Substitutions in a minibinder against ribosomal protein bS16

The target is bS16, a protein of the small ribosomal subunit, from Buchnera aphidicola subsp. Baizongia pistaciae.

Target sequence: MVKIRLVRLGAKKRPFYKIVIADSRYPRNGKFIEKIGFFKPLLSIKHPPQICINTLRITHWIKNGAIMSKRVKKLVKIHSYINKKIK

The binder is a helical protein of 82 residues, starting from this sequence: SEEEMEEELLSIFLFEGMSPKEQARETAKFVKKYGDSMSEELKDILRDYIEVFLDAKGLADEYEEEDTVEELAAIYDEKMQQ

Predicted structure:
């Protein structure tokens, strides 16, 4: 079905993840429907936030039955917590 | 207070100049400093944060669900220091 999952990119030592909407029948690193964010596990002095999620798009897909992977669920929870506290 | 504790944690997570090694060390110091005075919500967030980073580094087999947040923070620090 439709899933929200991470797609690993970047170099062997510098992983970078896209957060994507994909059909579960697609290859893990193949086609996806939409990119709705990213996760950068390595911090850099000049990089933007480690976790970026388009909340409008992810909410839309969840309402339409998309299922989050375990890691995506954790990232969403962390992102929500940080955003609540920054305000 | 809990507000001061949360502000300290966020400065660690959001400090753009902090290397992964430094972040792991500061997280371990934070957890050791506050221990059980942390709320369950804060502990849950820290667990998820640490696990996401360990998983991303291919170190998912280095921790168990039964590990306390203190144990997880120590593992994270150890693995980032190499």
């Amino acid at each position: 079905m439709v899933k929200i999952r991470l797609v690993r990119l970047g170099a062997k030592k510098r992983p970078f993840y896209k957060i994507v909407i994909a059909d579960s029948r697609y290859p893990r690193n193949g086609k996806f429907i939409e990119k709705i964010g990213f996760f950068k596990p390595l911090l850099s002095i000049k990089h933007p936030p480690q976790i970026c999620i388009n909340t409008l798009r992810i909410t839309h897909w969840i309402k339409n039955g998309a299922i989050m992977s375990k890691r995506v669920k954790k990232l969403v929870k962390i992102h929500s917590y940080i955003n609540k506290k920054i305000k | 207070s809990e507000e001061e504790m949360e502000e300290e944690l966020l400065s660690i997570f959001l400090f753009e100049g902090m290397s992964p090694k430094e972040q792991a060390r500061e997280t371990a110091k934070f957890v050791k400093k506050y221990g059980d005075s942390m709320s369950e919500e804060l502990k849950d967030i820290l667990r998820d944060y640490i696990e996401v980073f360990l998983d991303a580094k291919g170190l998912a087999d280095e921790y168990e669900e039964e590990d306390t947040v203190e144990e997880l923070a120590a593992i994270y620090d150890e693995k980032m220091q190499q």

The site includes a helical stretch of the target, where basic R71, K74, K77, K84 and K85 lie among L75, I78, Y81 and I82, and a neighbouring strand-and-loop surface bearing F39, P41, L43 and P49. Every structure and outcome here is computed, with nothing measured in an assay. Each mutant is compared with the parent sequence, meaning the best design so far, and substitutions always refer to the binder.

Problem 1. Is the predicted effect of Q23->I/D44->Y on affinity positive, negative, or null?

Solution. Strongly negative. In the parent sequence, Q23 in helix 2 grazes target Q50, and D44 in helix 3 forms a salt bridge with target K77. The mutant cannot be placed reliably on the target. Losing the charge pair may contribute, but neither substitution is tested alone.

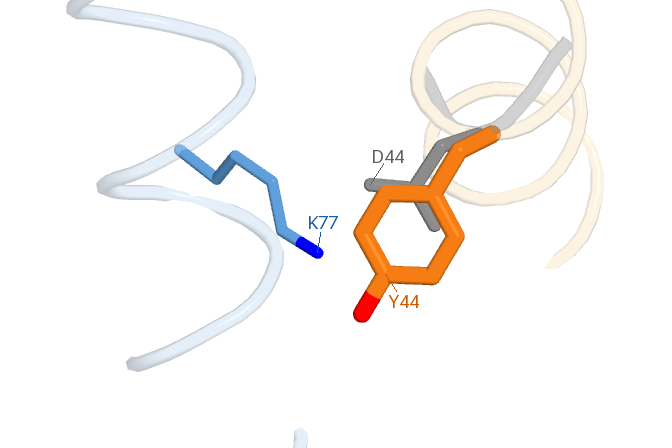
D44->Y overlaid on the parent pose near target K77, with the old side chain gray, the new one orange and target residues blue. Throughout, dashed lines are the polar contacts of just the one model drawn; the discussion ignores those that don't recur across predictions.

Problem 2. How is the computed favourability of binding affected by F13->L/D48->A?

Solution. It goes up, and this mutant becomes the parent sequence. In binder helix 1, F13 only brushes target Q50, whereas leucine rests against target Y81 and I82. In helix 3, alanine gives up the salt bridge from D48 to target K77 but stays against K74 and I78. Binder V52 also gains target I78. Better nonpolar fit probably helps, though the credit cannot be divided.

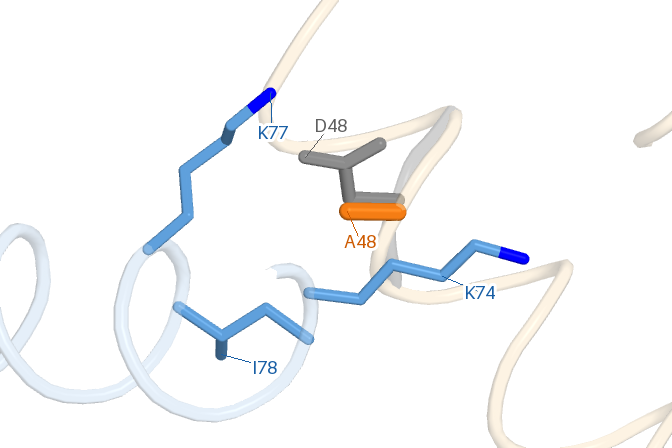
D48->A with target K74, K77 and I78.

Problem 3. How does modelled binding shift, if at all, with I45->V?

Solution. It shifts upward, and the substitution is carried forward. Isoleucine in helix 3 touches target K77 and Y81, while valine, one carbon smaller, keeps only Y81. A compact side chain may let the helices sit together more comfortably.

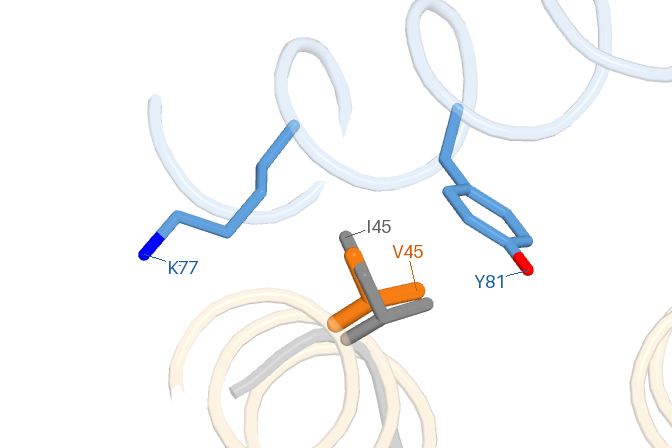
I45->V with target K77 and Y81.

Problem 4. Would F53->M be expected to disrupt binding?

Solution. No, predicted binding looks undisturbed, and the parent sequence stays. F53 in helix 3 lies against target P41, L43 and P49, while methionine only skims F39, P41 and Q50. The aromatic ring appears dispensable.

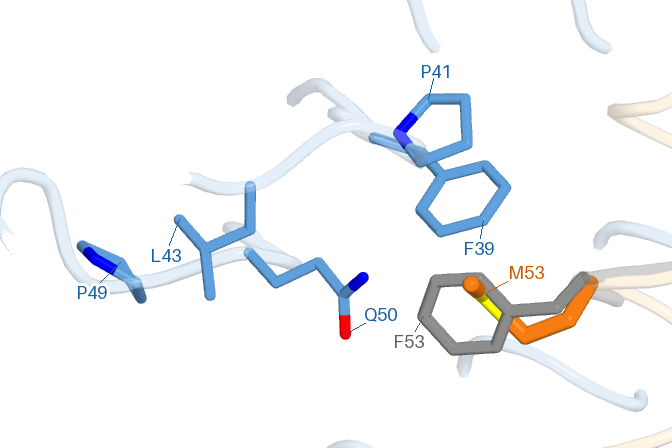
F53->M with target F39, P41, L43, P49 and Q50.

Problem 5. Does L42->Q/V52->A lose or gain predicted affinity relative to the parent sequence?

Solution. Neither, so the pair is not kept. In helix 3, L42 contacts target Y81, and V52 nestles among target F39, K74, L75 and I78. Both replacements reach those partners only faintly. New contacts with Y81, including a hydrogen bond from binder E6, may compensate.

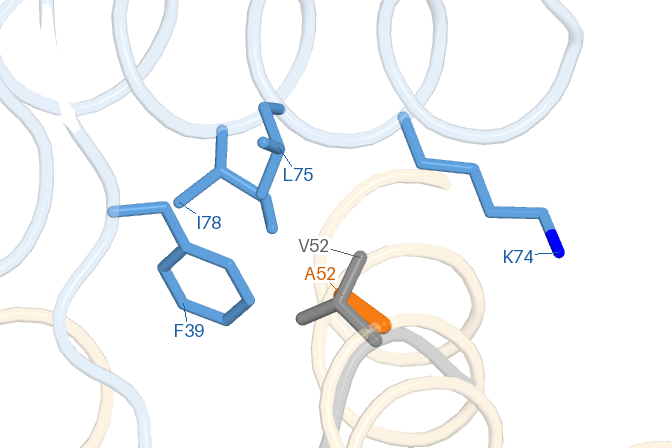
V52->A with target F39, K74, L75 and I78.

Problem 6. Is the computed effect of L14->M/D55->H on affinity positive, negative, or null?

Solution. Negative. Methionine in helix 1 keeps leucine's contact with target I82 and adds I86. Histidine in helix 3 still touches target R71 but lacks aspartate's salt bridges to R71 and K74. Binder F15 and F53 also lose target P49. Either the lost charge or the altered packing could be responsible.

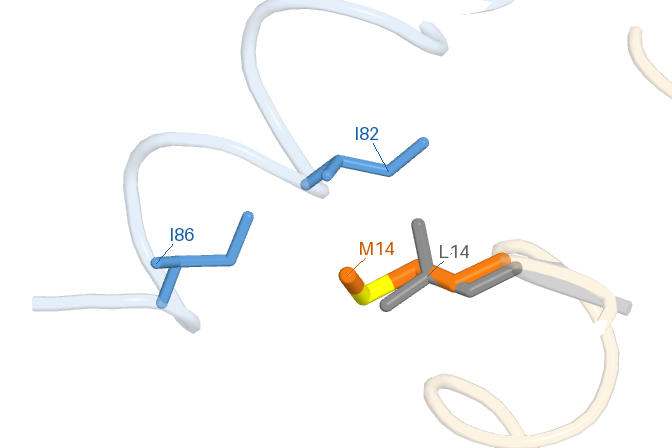
L14->M with target I82 and I86.

Problem 7. How does L42->Q/E51->M affect the predicted favourability of binding?

Solution. It goes up, and both helix 3 substitutions enter the parent sequence. Glutamine largely releases target Y81, which gains a hydrogen bond from binder E6 and contact with binder E41. Methionine loses glutamate's salt bridge to target K74 but remains against it, plausibly suiting the lysine's hydrocarbon stem. L42->Q has only been tried in pairs, so the source of the gain is uncertain.

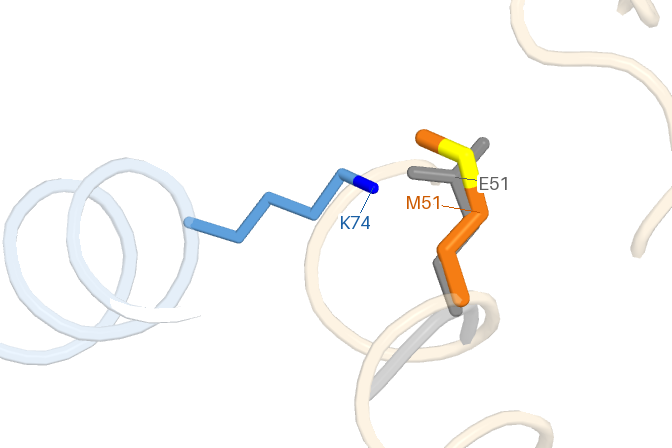
E51->M with target K74.

Problem 8. Which way, if any, does computed binding shift with V45->W?

Solution. It shifts sharply downward. Binder V45 now sits against target I78 and Y81, and with tryptophan no dependable complex emerges. The large indole probably cannot fit between the helices, in keeping with the benefit of trimming isoleucine to valine.

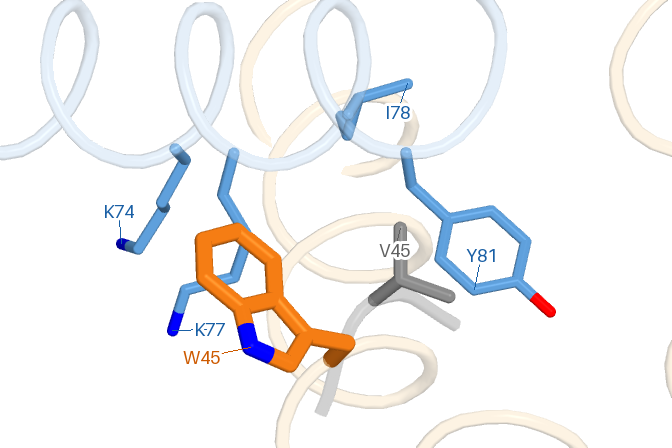
V45->W overlaid on the parent pose near target K74, K77, I78 and Y81.

Problem 9. Would L10->M/A48->L disrupt modelled binding?

Solution. Yes, severely. In the parent sequence, L10 in helix 1 meets target K85, and A48 meets target K74 and I78. The mutant's placement is too uncertain to assign contacts. Leucine may crowd a space suited to alanine's methyl group, although L10->M could share the blame.

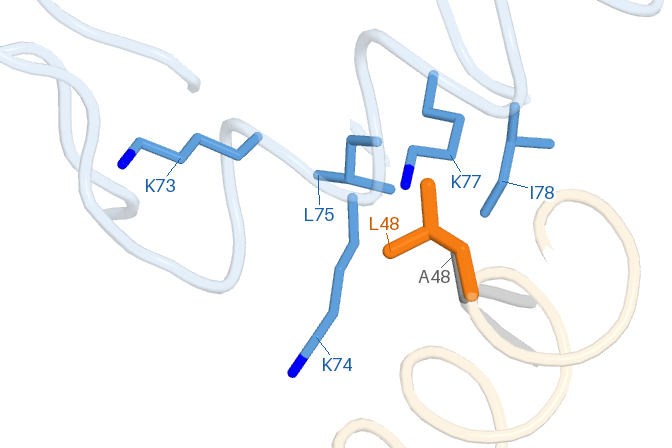
A48->L overlaid on the parent pose near target K74, K77 and I78.

Problem 10. Is the expected effect of L13->F/E65->M on affinity positive, negative, or null?

Solution. Strongly negative. Binder L13 contacts target Y81 and I82, and E65, in a binder loop, pairs with the charge of target K74. The mutant has no trustworthy bound arrangement. Restoring the bulky ring may spoil the packing, and methionine cannot form a salt bridge, but these effects are not separated.

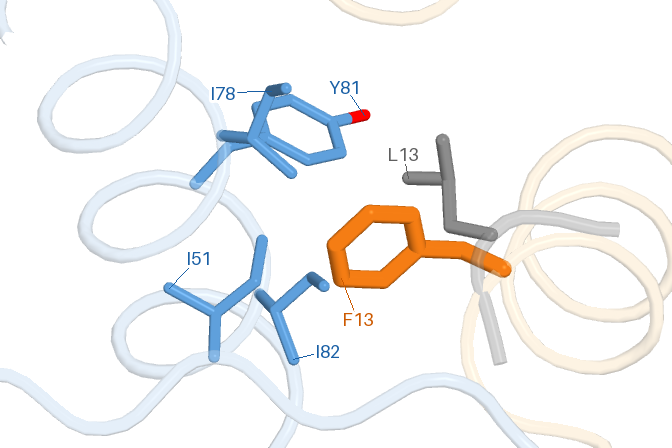
L13->F overlaid on the parent pose near target I51, I78, Y81 and I82.

Problem 11. What does V52->W do to the computed favourability of binding?

Solution. It goes far down. Tryptophan keeps valine's contacts with target F39, K74 and L75, loses I78, and adds L6, Y17 and R71, with a hydrogen bond to the R71 backbone. Meanwhile, binder F53 loses target F39 and L43, and binder D55 switches its salt bridge from R71 to K74. The added bulk seems to unsettle its neighbours, so touching more residues need not help.

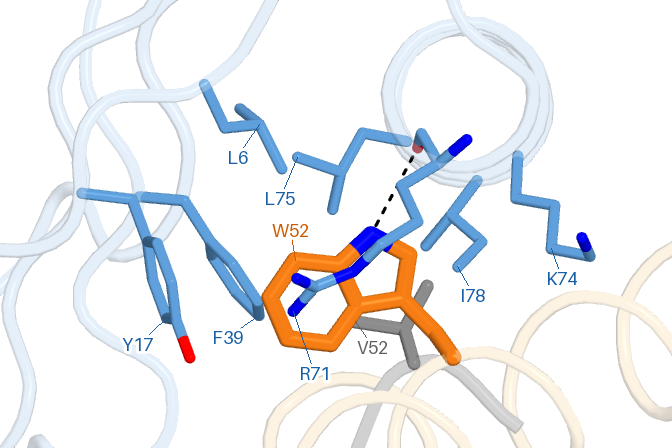
V52->W with target L6, Y17, F39, R71, K74, L75 and I78.

Problem 12. How does predicted binding shift, if at all, with P20->L?

Solution. It doesn't shift appreciably, and proline stays. Both side chains at this helix 2 position rest on target L43, suggesting that either nonpolar group serves.

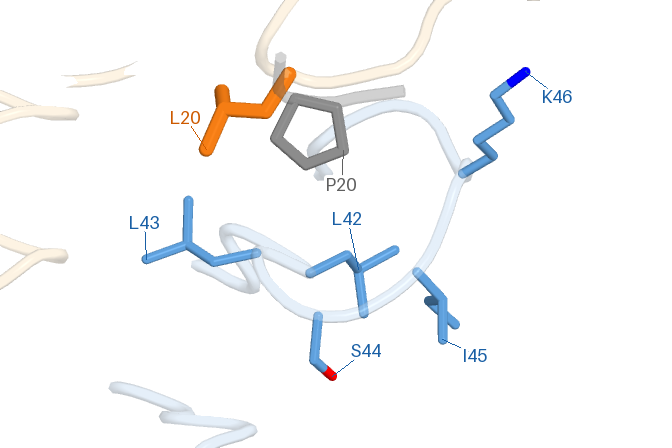
P20->L with target L42, L43, S44, I45 and K46.

Problem 13. Would Q42->Y/F53->V be predicted to disrupt binding?

Solution. Yes, and by a wide margin. Tyrosine presses on target Y81, which glutamine hardly reaches, while binder E6 loses its hydrogen bond to Y81 and binder V45 loses target I78. Valine at position 53 keeps none of phenylalanine's contacts with target F39, P41, L43 and P49. Since F53->M is tolerated, crowding at position 42 is a plausible cause, but an unproven one.

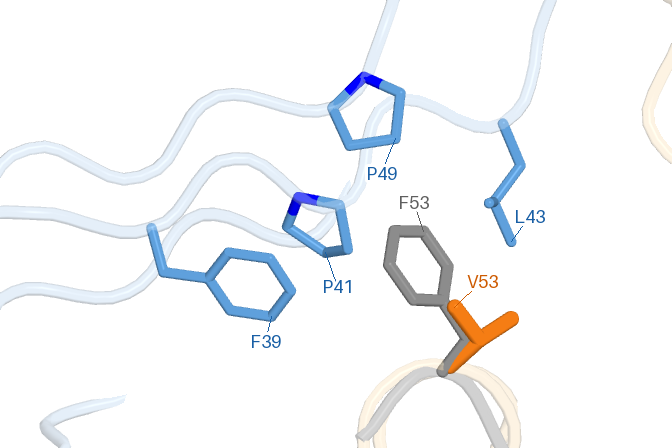
F53->V with target F39, P41, L43 and P49.

Problem 14. Does the D55->G mutant lose or gain computed affinity?

Solution. There is neither gain nor loss, and aspartate stays. Glycine gives up the salt bridge to target R71 and only grazes R71 and Y17. That charge pair apparently adds little, which cautions against blaming charge alone for the L14->M/D55->H result.

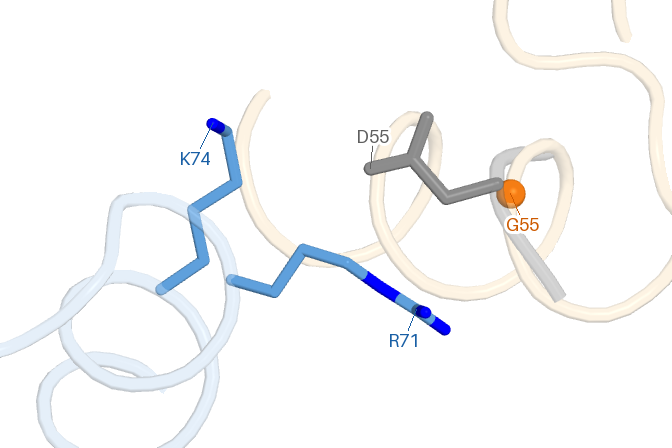
D55->G with target R71 and K74.

Problem 15. Is the modelled effect of S19->L/V45->Y on affinity positive, negative, or null?

Solution. Strongly negative. S19, in a binder loop, has no lasting contact with the target, whereas V45 fits against target I78 and Y81. The mutant cannot be positioned with confidence. Tyrosine is the likelier cause, because another large aromatic residue at position 45 has the same effect alone.

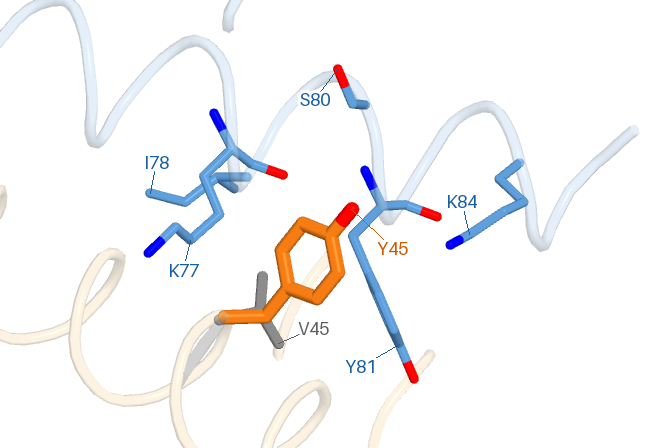
V45->Y overlaid on the parent pose near target K77, I78, S80, Y81 and K84.

Problem 16. How is the predicted favourability of binding affected by L14->F/M18->E?

Solution. It is essentially unaffected, and neither substitution is kept. Phenylalanine touches target I82 more lightly than leucine does. In the binder loop, M18 has no regular target partner, and glutamate just reaches target L43. New contacts from binder E6 and L10 to target Y81 may offset the looser packing.

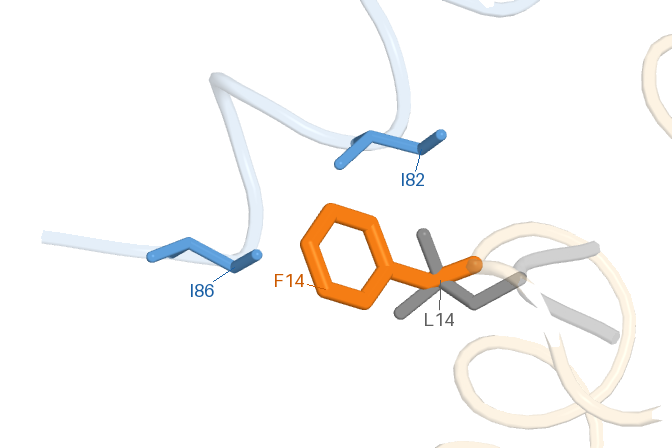
L14->F with target I82 and I86.

Problem 17. Does computed binding shift with D44->E/F53->D?

Solution. It doesn't shift noticeably, so the parent sequence stands. Binder D44 now scarcely reaches target K77, and the longer glutamate restores a salt bridge. Aspartate trades the packing of F53 on target F39, P41, L43 and P49 for glancing contact with target P41 and L42. The bridge may balance that loss, or the ring may simply matter little.

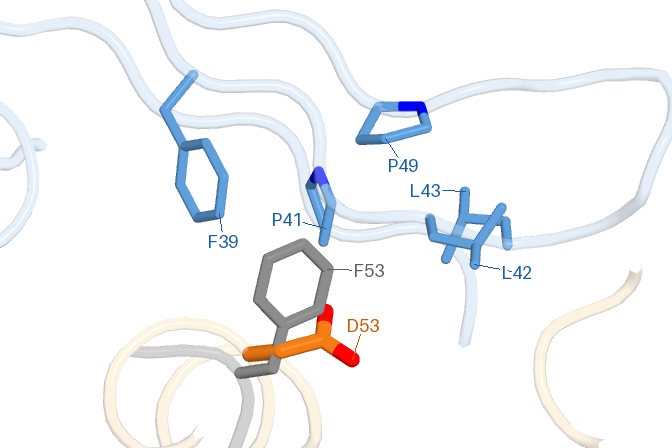
F53->D with target F39, P41, L42, L43 and P49.

Problem 18. Would M80->L be expected to disrupt binding?

Solution. No, predicted binding looks undisturbed, and methionine stays. M80 in helix 4 only skims target L43, and leucine makes no consistent contact, so the position appears peripheral.

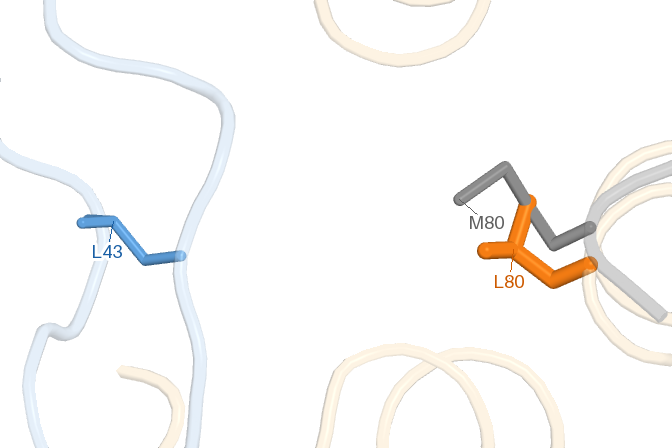
M80->L with target L43.

Problem 19. Does M18->P lose or gain predicted affinity relative to the parent sequence?

Solution. Neither, and it is not adopted. Methionine has no stable target contact, while proline lightly touches target S44 and I45. Binder E6, L10 and Q42 gain packing against target Y81 without evident benefit. As with glutamate, this loop position seems tolerant.

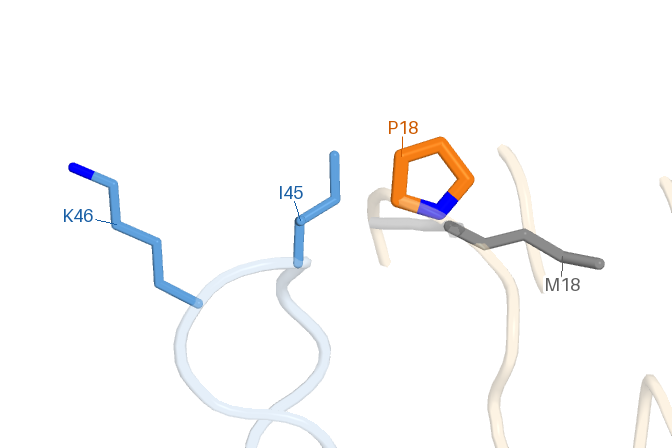
M18->P with target I45 and K46.

The best design overall carries F13->L/L42->Q/I45->V/D48->A/E51->M. It is predicted to bind far better than the start, and its interface is modelled with confidence.

Final sequence: SEEEMEEELLSILLFEGMSPKEQARETAKFVKKYGDSMSEEQKDVLRAYIMVFLDAKGLADEYEEEDTVEELAAIYDEKMQQ

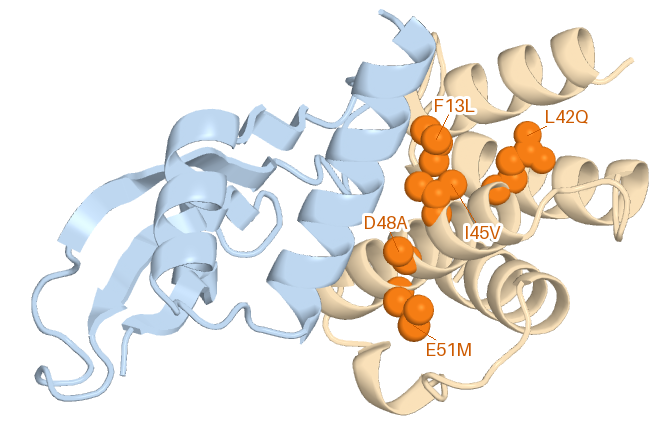
The final complex, with the target pale blue, the binder pale orange and side chains that differ from the start as orange spheres.

The predictions favour a binder that fits closely around target I78, Y81 and I82. Binder helix 3 supplies compact nonpolar side chains at V45, A48 and V52, with Y49 also against target I78 and M51 along target K74. Helix 1 adds leucines at positions 9, 10, 13 and 14 over target Y81, I82 and K85. Glutamine at binder position 42 accompanies a hydrogen bond from binder E6 to target Y81. Of the retained substitutions, only I45->V shows its benefit in isolation.

Binder E41, D55 and E65 offer acidic partners to target K84, R71 and K74, respectively, although D55 is replaceable and two improved mutants give up salt bridges. Binder F53 covers the target's strand-and-loop surface, but its ring is not always needed, and positions 18, 20 and 80 tolerate the substitutions tried. Above all, the predictions favour avoiding extra bulk against the target helix: clearly at binder positions 45 and 52, and possibly at 13, 42 and 48, where the evidence comes from paired substitutions.